# Minibinder mutants against a DUF2225 domain-containing protein

The target is a DUF2225 domain-containing protein from Thermotogaceae.

Target sequence: MPTFWKKSLVCLVCGTTFEAVRVFTDAIRIKDRDSDLKPTYEGVNYLLFQPITCPNCFYTTFEEDFGKPVKPEVLEKLKKLTAKLKNAVKIDLSENRTLKDGISIYTIMTAVYMLMEKPLKTAEAYLKLAWLYREFGSEEEEKKALKSALNFFLESYTKEALSDEQQAMVLFYLGEINRRLGNKKDAIKWFSQLIKTYGGSNSLYVKLARTQWQEVASEK

Starting binder: NEDFTKSERKFFRKLLRALRHNRRLANKKLGKEIAASGDPELMEQFKKMMKKQEAEDLKDDDDD

Predicted starting complex, target first:
Amino acid sequence: MPTFWKKSLVCLVCGTTFEAVRVFTDAIRIKDRDSDLKPTYEGVNYLLFQPITCPNCFYTTFEEDFGKPVKPEVLEKLKKLTAKLKNAVKIDLSENRTLKDGISIYTIMTAVYMLMEKPLKTAEAYLKLAWLYREFGSEEEEKKALKSALNFFLESYTKEALSDEQQAMVLFYLGEINRRLGNKKDAIKWFSQLIKTYGGSNSLYVKLARTQWQEVASEK
Amino acid sequence: NEDFTKSERKFFRKLLRALRHNRRLANKKLGKEIAASGDPELMEQFKKMMKKQEAEDLKDDDDD
């Protein structure tokens, strides 16, 4: 069974046609998950391949966003960003990319989503960046990325029109990130809010929040 | 050359510093692994790469 395939894409920022390395669904195998749902993969580390990066200008988004048009004023800012990146970074975008390359990819993606003014996407990018730092063994950098993720999850909660499932996810991460940063009172507050608001639903995040709520409350 | 606002220059500077910091973290870890391997030829290759990269970093800081 092959692991990788190549998808032809056109970068909306610089116009380059290129082939992006993608992972076949059958090759994505999860061995375990951390309490914040960080996957540990068997075989290929799929975290490294979830973003799409233009090899010419380094415009980077999650796949679902790469081909989506942006407003003219956002495009202008993205062109300024990518002009600065073009001679500043060296990233292996092949199937042989490493954790170091993934950290650079996600760092760029946080900047892209900030320019797009998309707090939820920015938060998700910072969360996965924190996961890569956890794999790398850099606790200080993981903590910094988690603090950034927390701030953008909070901005998303207050400013964006979220679906019920998105809001459940955001509330879960507000609780879980606070727990990981040692903020037990805030963690309990956010888990309780999630359970109170969505406790009658079948959401995975409600189930996880009940577990985490009990663990934090018993650690007093 | 498009003029950048003050806010845009600060934003880009923070991004470039973060990318450079990530590279230095990765190089520090690689250097420890190479030292632990006991391979002097690999250590010499690593030191050459580090010197070249540091020179490039100084150029980028001065230009921007």

All structures here, and the effect of every change on binding, are computed predictions rather than measurements.

## F11W/L25W

F11W/L25W: a far worse predicted binder. In the starting design, our first parent, Phe11 and Leu25 both lie on helix 1. Phe11 rests against target Ala111, Met114 and Leu115, and Leu25 against target Glu141. The mutant cannot be placed reliably on the target. Tryptophan may be too bulky at either position, but we can't tell which.

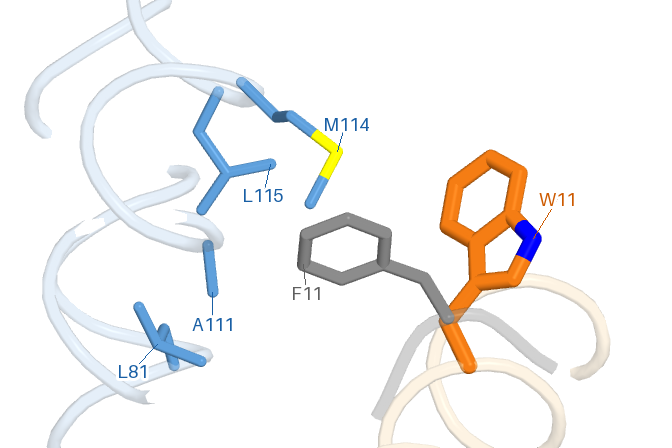
F11W laid onto the parent's pose near target Leu81, Ala111, Met114 and Leu115, with the old side chain gray, the new one orange and target residues blue. Only one of the repeated predictions is pictured each time, with dashes for its possible hydrogen bonds; a bond that most other predictions lack is treated as absent in the text.

## F4Y/E41K

The F4Y/E41K variant gains predicted affinity and becomes the parent. In the binder's N-terminal loop, Tyr4 lies against target Lys80 and Lys84 just as phenylalanine does; lysine's long hydrocarbon stem makes a reasonable seat for either ring. Position 41, on helix 2, makes no lasting contact before or after. The contacts don't explain the gain.

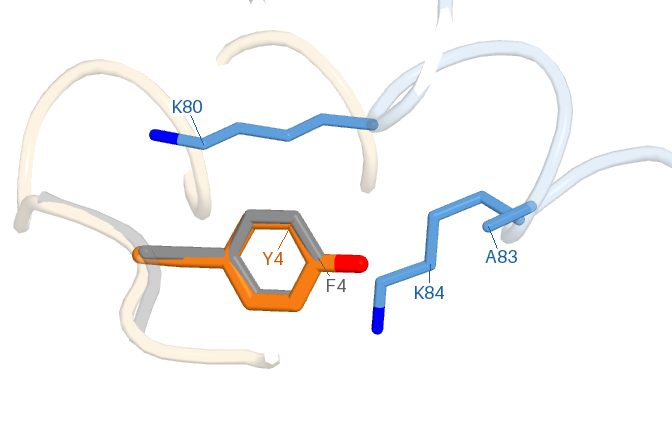
F4Y beside target Lys80, Ala83 and Lys84.

## D3I/L15I

The predicted verdict on D3I/L15I is reduced binding. On helix 1, Ile15 keeps leucine's contacts with target Thr107 and Ala111 but loses Leu81, perhaps because it branches closer to the backbone. In the loop, Asp3 only grazes target Lys80, whereas Ile3 settles against Glu76, Lys77 and Lys80.

The binder's Tyr4 trades target Lys84 for Lys77 and hydrogen bonds to the backbone of Lys77 and Leu81, while the binder's Glu8 loses its salt bridge to target Lys80. The new contacts apparently don't cover the losses.

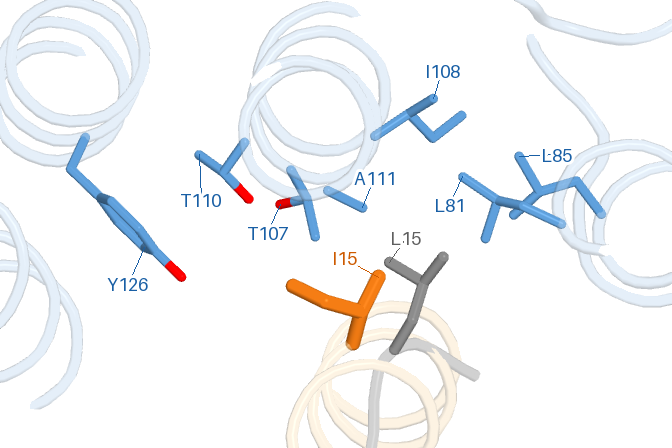
L15I among target Leu81, Leu85, Thr107, Ile108, Thr110, Ala111 and Tyr126.

## F12W/L25I

According to the structural model, F12W/L25I leaves binding about the same, so the parent stays. On helix 1, Phe12 touches target Lys80, Leu81 and Lys84; Trp12 instead covers Lys84, Leu85 and Ala88, and the binder's Phe11 picks up target Leu81. Ile25 keeps target Tyr133 and Glu141 but drops Phe136, which Leu25 reaches in this parent. It looks like a roughly even exchange of nonpolar contacts.

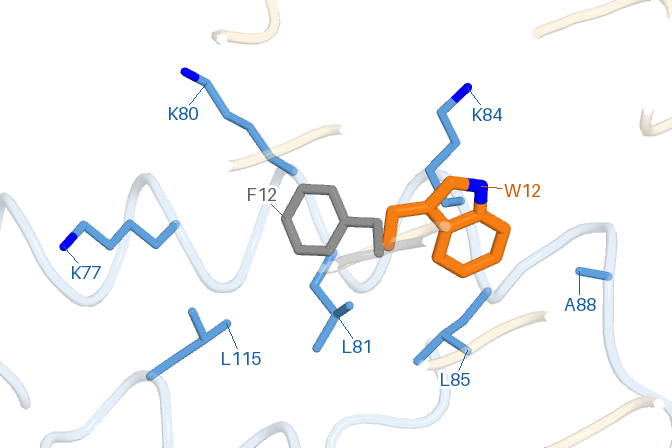
F12W with target Lys77, Lys80, Leu81, Lys84, Leu85, Ala88 and Leu115.

## E8R/L15A/A18S/N22D

E8R/L15A/A18S/N22D: a much worse binder in the prediction, with no dependable docking position. All these changes sit on helix 1. Arg8 puts a positive charge where glutamate pairs with target Lys80, and Ala15 removes most of the side chain that meets target Leu81, Thr107 and Ala111. Asp22 lacks the donor group of asparagine, which hydrogen bonds to target Thr107 and Tyr133. Any of these could hurt. Ala18 only brushes target Thr107, so serine there is a less obvious suspect.

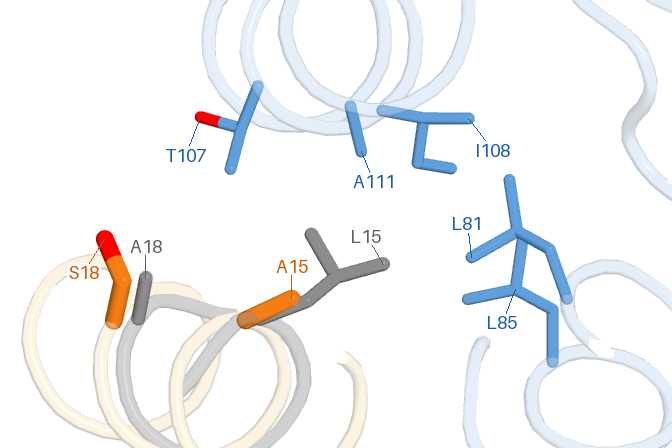
L15A and A18S laid onto the parent's pose, with target Leu81, Leu85, Thr107, Ile108 and Ala111.

## L16K/L30E

The L16K/L30E variant is predicted to gain affinity and takes over as parent. Both positions are on helix 1. Leu16 skims target Lys84, Leu85 and Ala88, and Lys16 skims only Lys84. Position 30 stays clear of the target either way. Replacing underused leucines with charged residues may suit exposed sites, but no new contact at either accounts for the result.

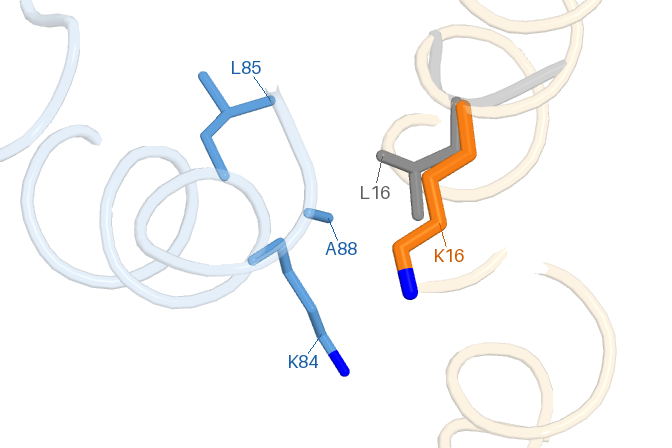
L16K near target Lys84, Leu85 and Ala88.

## F11K/F12L/D60S/D63Y

The computed verdict on F11K/F12L/D60S/D63Y is sharply reduced binding. The binder's Lys11 hydrogen bonds to target Thr110 and Tyr126 and keeps Ala111 and Met114, but loses Leu115. Leu12 touches target Leu81 and Leu115, giving up Lys80 and Lys84. On helix 2, Ser60 sits closer against target Ala88, and Tyr63 finds no partner.

The binder's Tyr4 again leaves target Lys84, and the salt bridge from Glu8 breaks. Putting a charge on a nonpolar patch is plausibly costly even with new hydrogen bonds, though F11K isn't tested alone.

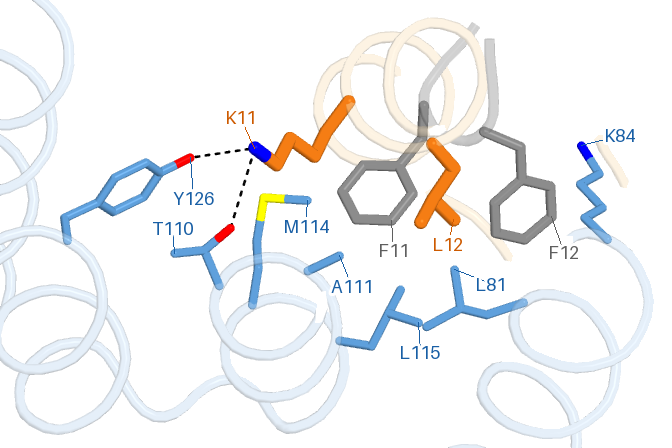
F11K and F12L with target Leu81, Lys84, Thr110, Ala111, Met114, Leu115 and Tyr126.

## D3I/L25T

According to the model, D3I/L25T greatly decreases binding, and the binder shifts on the target. Thr25, smaller and more polar than leucine, leaves the rings of target Tyr133 and Phe136 and touches Lys100 instead. Ile3 makes the same contacts as in D3I/L15I, again with Tyr4 rearranged and Glu8 parted from target Lys80. That repeat suggests Ile3 disturbs this end of the binder, while Thr25 may loosen the other end of helix 1.

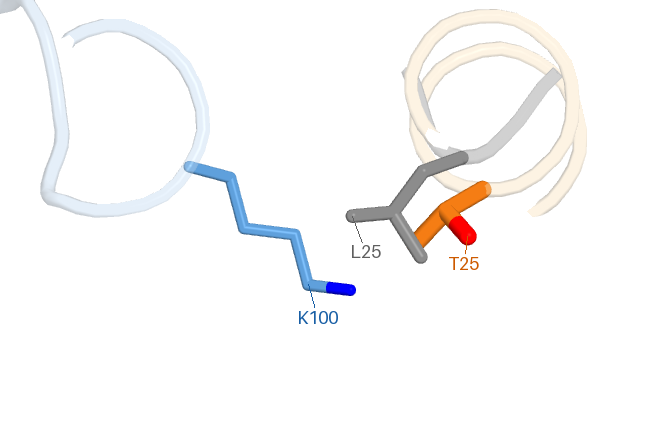
L25T near target Lys100, with the parent laid onto the mutant's pose.

## F12W/L15M/A26Q/D63T

F12W/L15M/A26Q/D63T: a far weaker predicted binder, whose placement is too uncertain to read contacts from. Trp12 is tolerated alongside Ile25, and the binder's Asp63 has no regular partner to lose. Suspicion therefore falls on flexible Met15 replacing leucine against target Leu81, Thr107 and Ala111, on Gln26 replacing a small alanine against target Lys100, or on the combination.

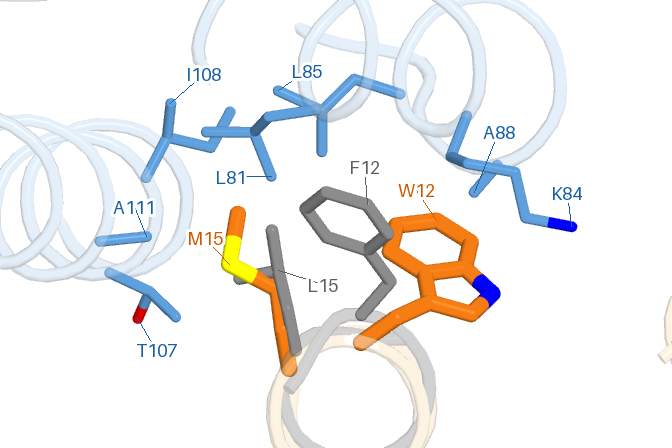
L15M and F12W with target Leu81, Lys84, Leu85, Ala88, Thr107, Ile108 and Ala111.

## K16Q/D60R

The K16Q/D60R variant loses predicted affinity. Like lysine, the binder's Gln16 hardly reaches target Lys84. Arg60 brushes target Asn87 as well as the Ala88 that aspartate brushes. Farther away, the binder's Leu25 loses target Phe136. A positive charge may be unwelcome near this lysine-rich stretch of the target, but the local contacts explain little.

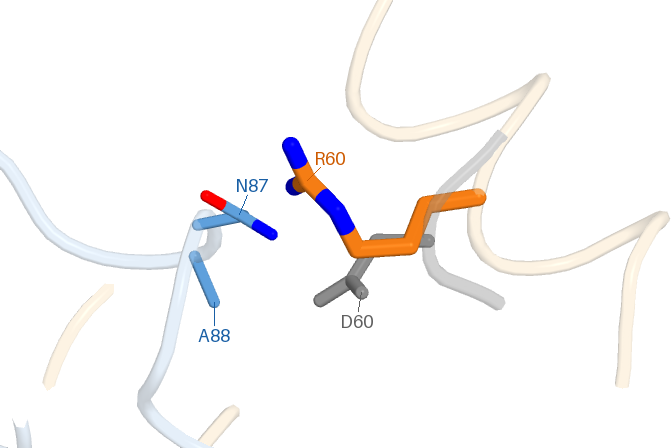
D60R beside target Asn87 and Ala88.

## L19K/L25N

The modelled verdict on L19K/L25N is greatly reduced binding, with no credible arrangement of the complex. The parent's Leu19, midway along helix 1, nestles against target Ser104, Thr107 and Ile108, while its Leu25 meets target Tyr133 and Phe136. Lysine and asparagine give up more favorable interactions with water when covered, so both are probably poor substitutes here.

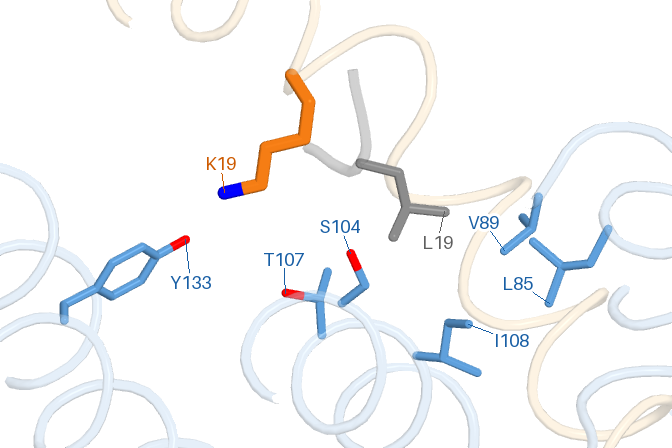
L19K laid onto the parent's pose, with target Leu85, Val89, Ser104, Thr107, Ile108 and Tyr133.

## Y4L/F12L/N22D/L25M

According to the prediction, Y4L/F12L/N22D/L25M decreases binding severely and leaves the binder without a trustworthy position. Leu4 and Leu12 remove the rings lying against target Lys80 and Lys84; in this parent, Tyr4 also hydrogen bonds to the Lys80 backbone. Met25 puts a floppier chain by target Tyr133 and Phe136. Asp22 again brings charge to a neutral site beside target Ile103, Thr107 and Tyr133. Both N22D mutants fare badly, but each has other suspects.

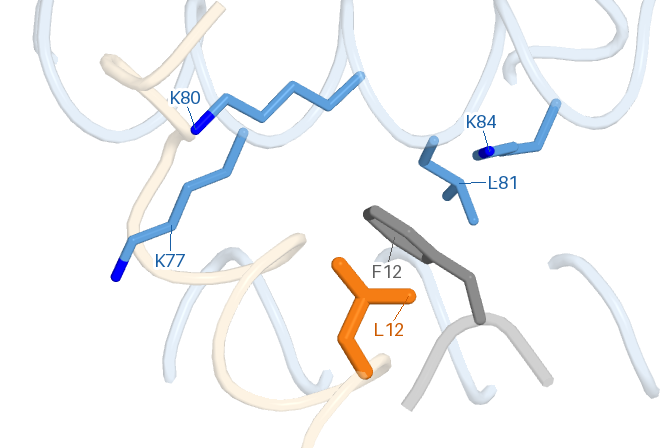
F12L laid onto the parent's pose near target Lys77, Lys80, Leu81 and Lys84.

## L25G/A26L

L25G/A26L: a much worse modelled binder. Gly25 loses leucine's hold on target Tyr133 and Phe136, while Leu26 extends from target Lys100 to Ile103 and Phe136. The binder's Asn27 and Glu30 gain a hydrogen bond and a salt bridge, respectively, to target Lys100.

However, the binder's His21 loses packing with target Glu141, its Lys29 loses a hydrogen bond to the target's Phe136 backbone, and its Lys52 approaches like-charged target Lys90. Extra bulk next door seemingly can't replace Leu25, and glycine may also weaken the helix.

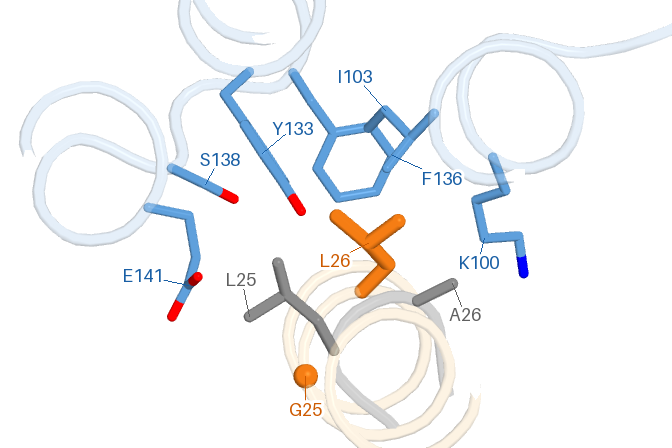
A26L and L25G with target Lys100, Ile103, Tyr133, Phe136, Ser138 and Glu141.

## Y4F/M50A

The Y4F/M50A variant is expected to lose affinity. The binder's Phe4 still lies against target Lys80 and Lys84, but the hydrogen bond to the Lys80 backbone is gone. Together with F4Y/E41K, this suggests the hydroxyl helps. Position 50, on helix 2, has no sustained target contact, though shrinking it could affect the binder's own fold.

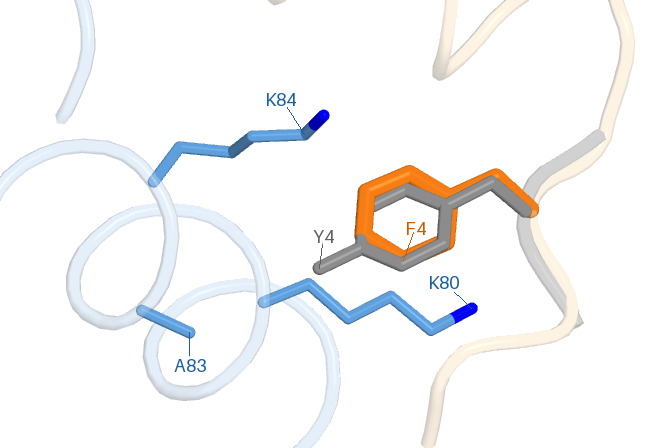
Y4F beside target Lys80, Ala83 and Lys84.

## E8Y/D63V

The predicted verdict on E8Y/D63V is weaker binding. The binder's Tyr8 cannot form glutamate's salt bridge to target Lys80 and merely grazes Lys77. Its Tyr4 also stops packing against target Lys80 and Lys84. Position 63 stays out of the interface, so the lost charge pair is the likelier cause.

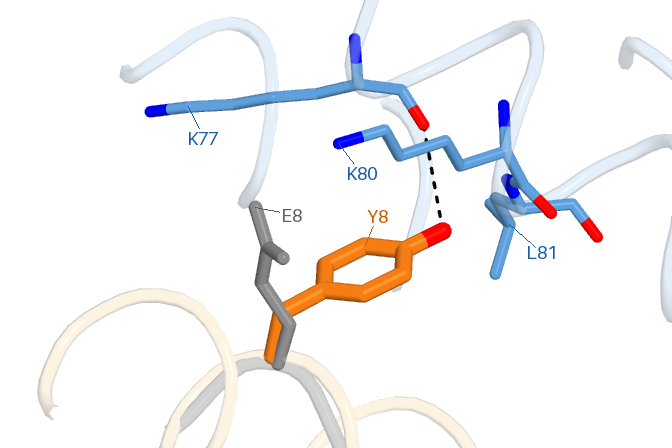
E8Y near target Lys77, Lys80 and Leu81.

## F12I/P40K/K47R/K59A

According to the structural model, F12I/P40K/K47R/K59A increases binding, and all of it is carried forward. Ile12 keeps target Leu81 and Lys84 and lets go of Lys80. Meanwhile the binder's Phe11 gains target Leu81 and its Lys16 settles against target Lys84, so the smaller side chain may let its neighbors fit better. Positions 40, 47 and 59, on helix 2, have no stable target contact before or after, but could contribute through the fold or overall charge.

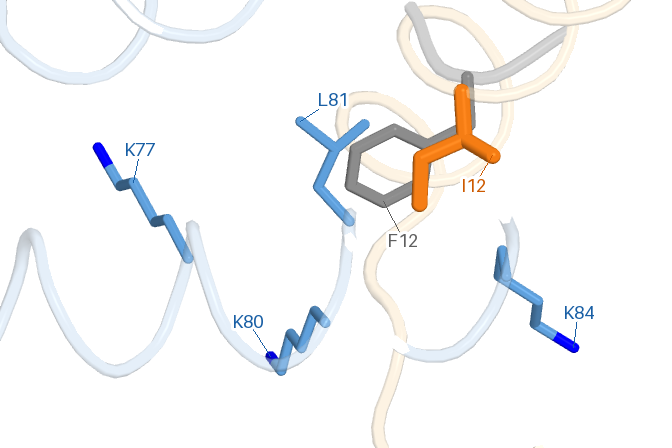
F12I with target Lys77, Lys80, Leu81 and Lys84.

## What this target wants from a binder

The best design carries F4Y/F12I/L16K/L30E/P40K/E41K/K47R/K59A. It is predicted to bind far better than the start, with a confidently modelled interface.

Final binder: NEDYTKSERKFIRKLKRALRHNRRLANKKEGKEIAASGDKKLMEQFRKMMKKQEAEDLADDDDD

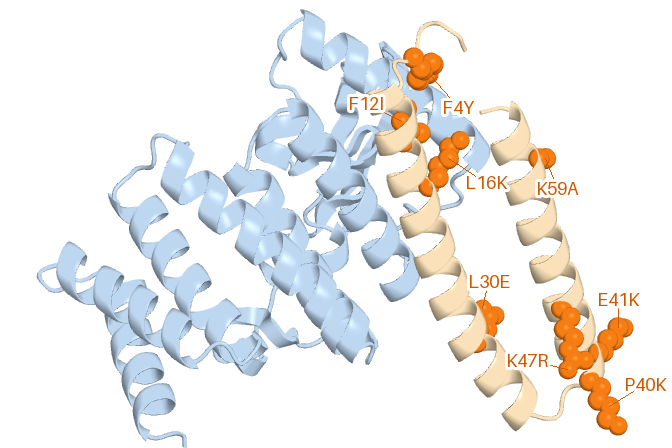
The whole final complex, with the target pale blue, the binder pale orange and side chains that differ from the start as orange spheres.

Since no change is tested alone, these preferences are inferences. The predictions favor a nonpolar face on the binder's helix 1: Phe11 against target Leu81, Ala111, Met114 and Leu115; Leu15 against Leu81, Leu85, Thr107 and Ala111; Leu19 against Ser104, Thr107 and Ile108; and Leu25 against Phe136. Position 12 has some latitude, with isoleucine in the best design and tryptophan tolerated in one combination. Alanine stays at 26.

Around that face, they favor matched polar groups. The binder's Tyr4 hydrogen bonds to the target's Lys80 backbone, Asn22 to target Thr107 and Tyr133, His21 to target Glu141, and Lys29 to the target's Phe136 backbone. The binder's acidic Glu8, Glu56 and Asp64 pair with target Lys80, Lys90 and Lys84, respectively.

The predictions disfavor mutants that put charge at binder positions 11, 19 or 22, replace Leu15, make position 25 small or polar, or put isoleucine at 3. Every mutant that gives up the salt bridge between the binder's Glu8 and target Lys80 has lower predicted affinity, even when it gains contacts elsewhere.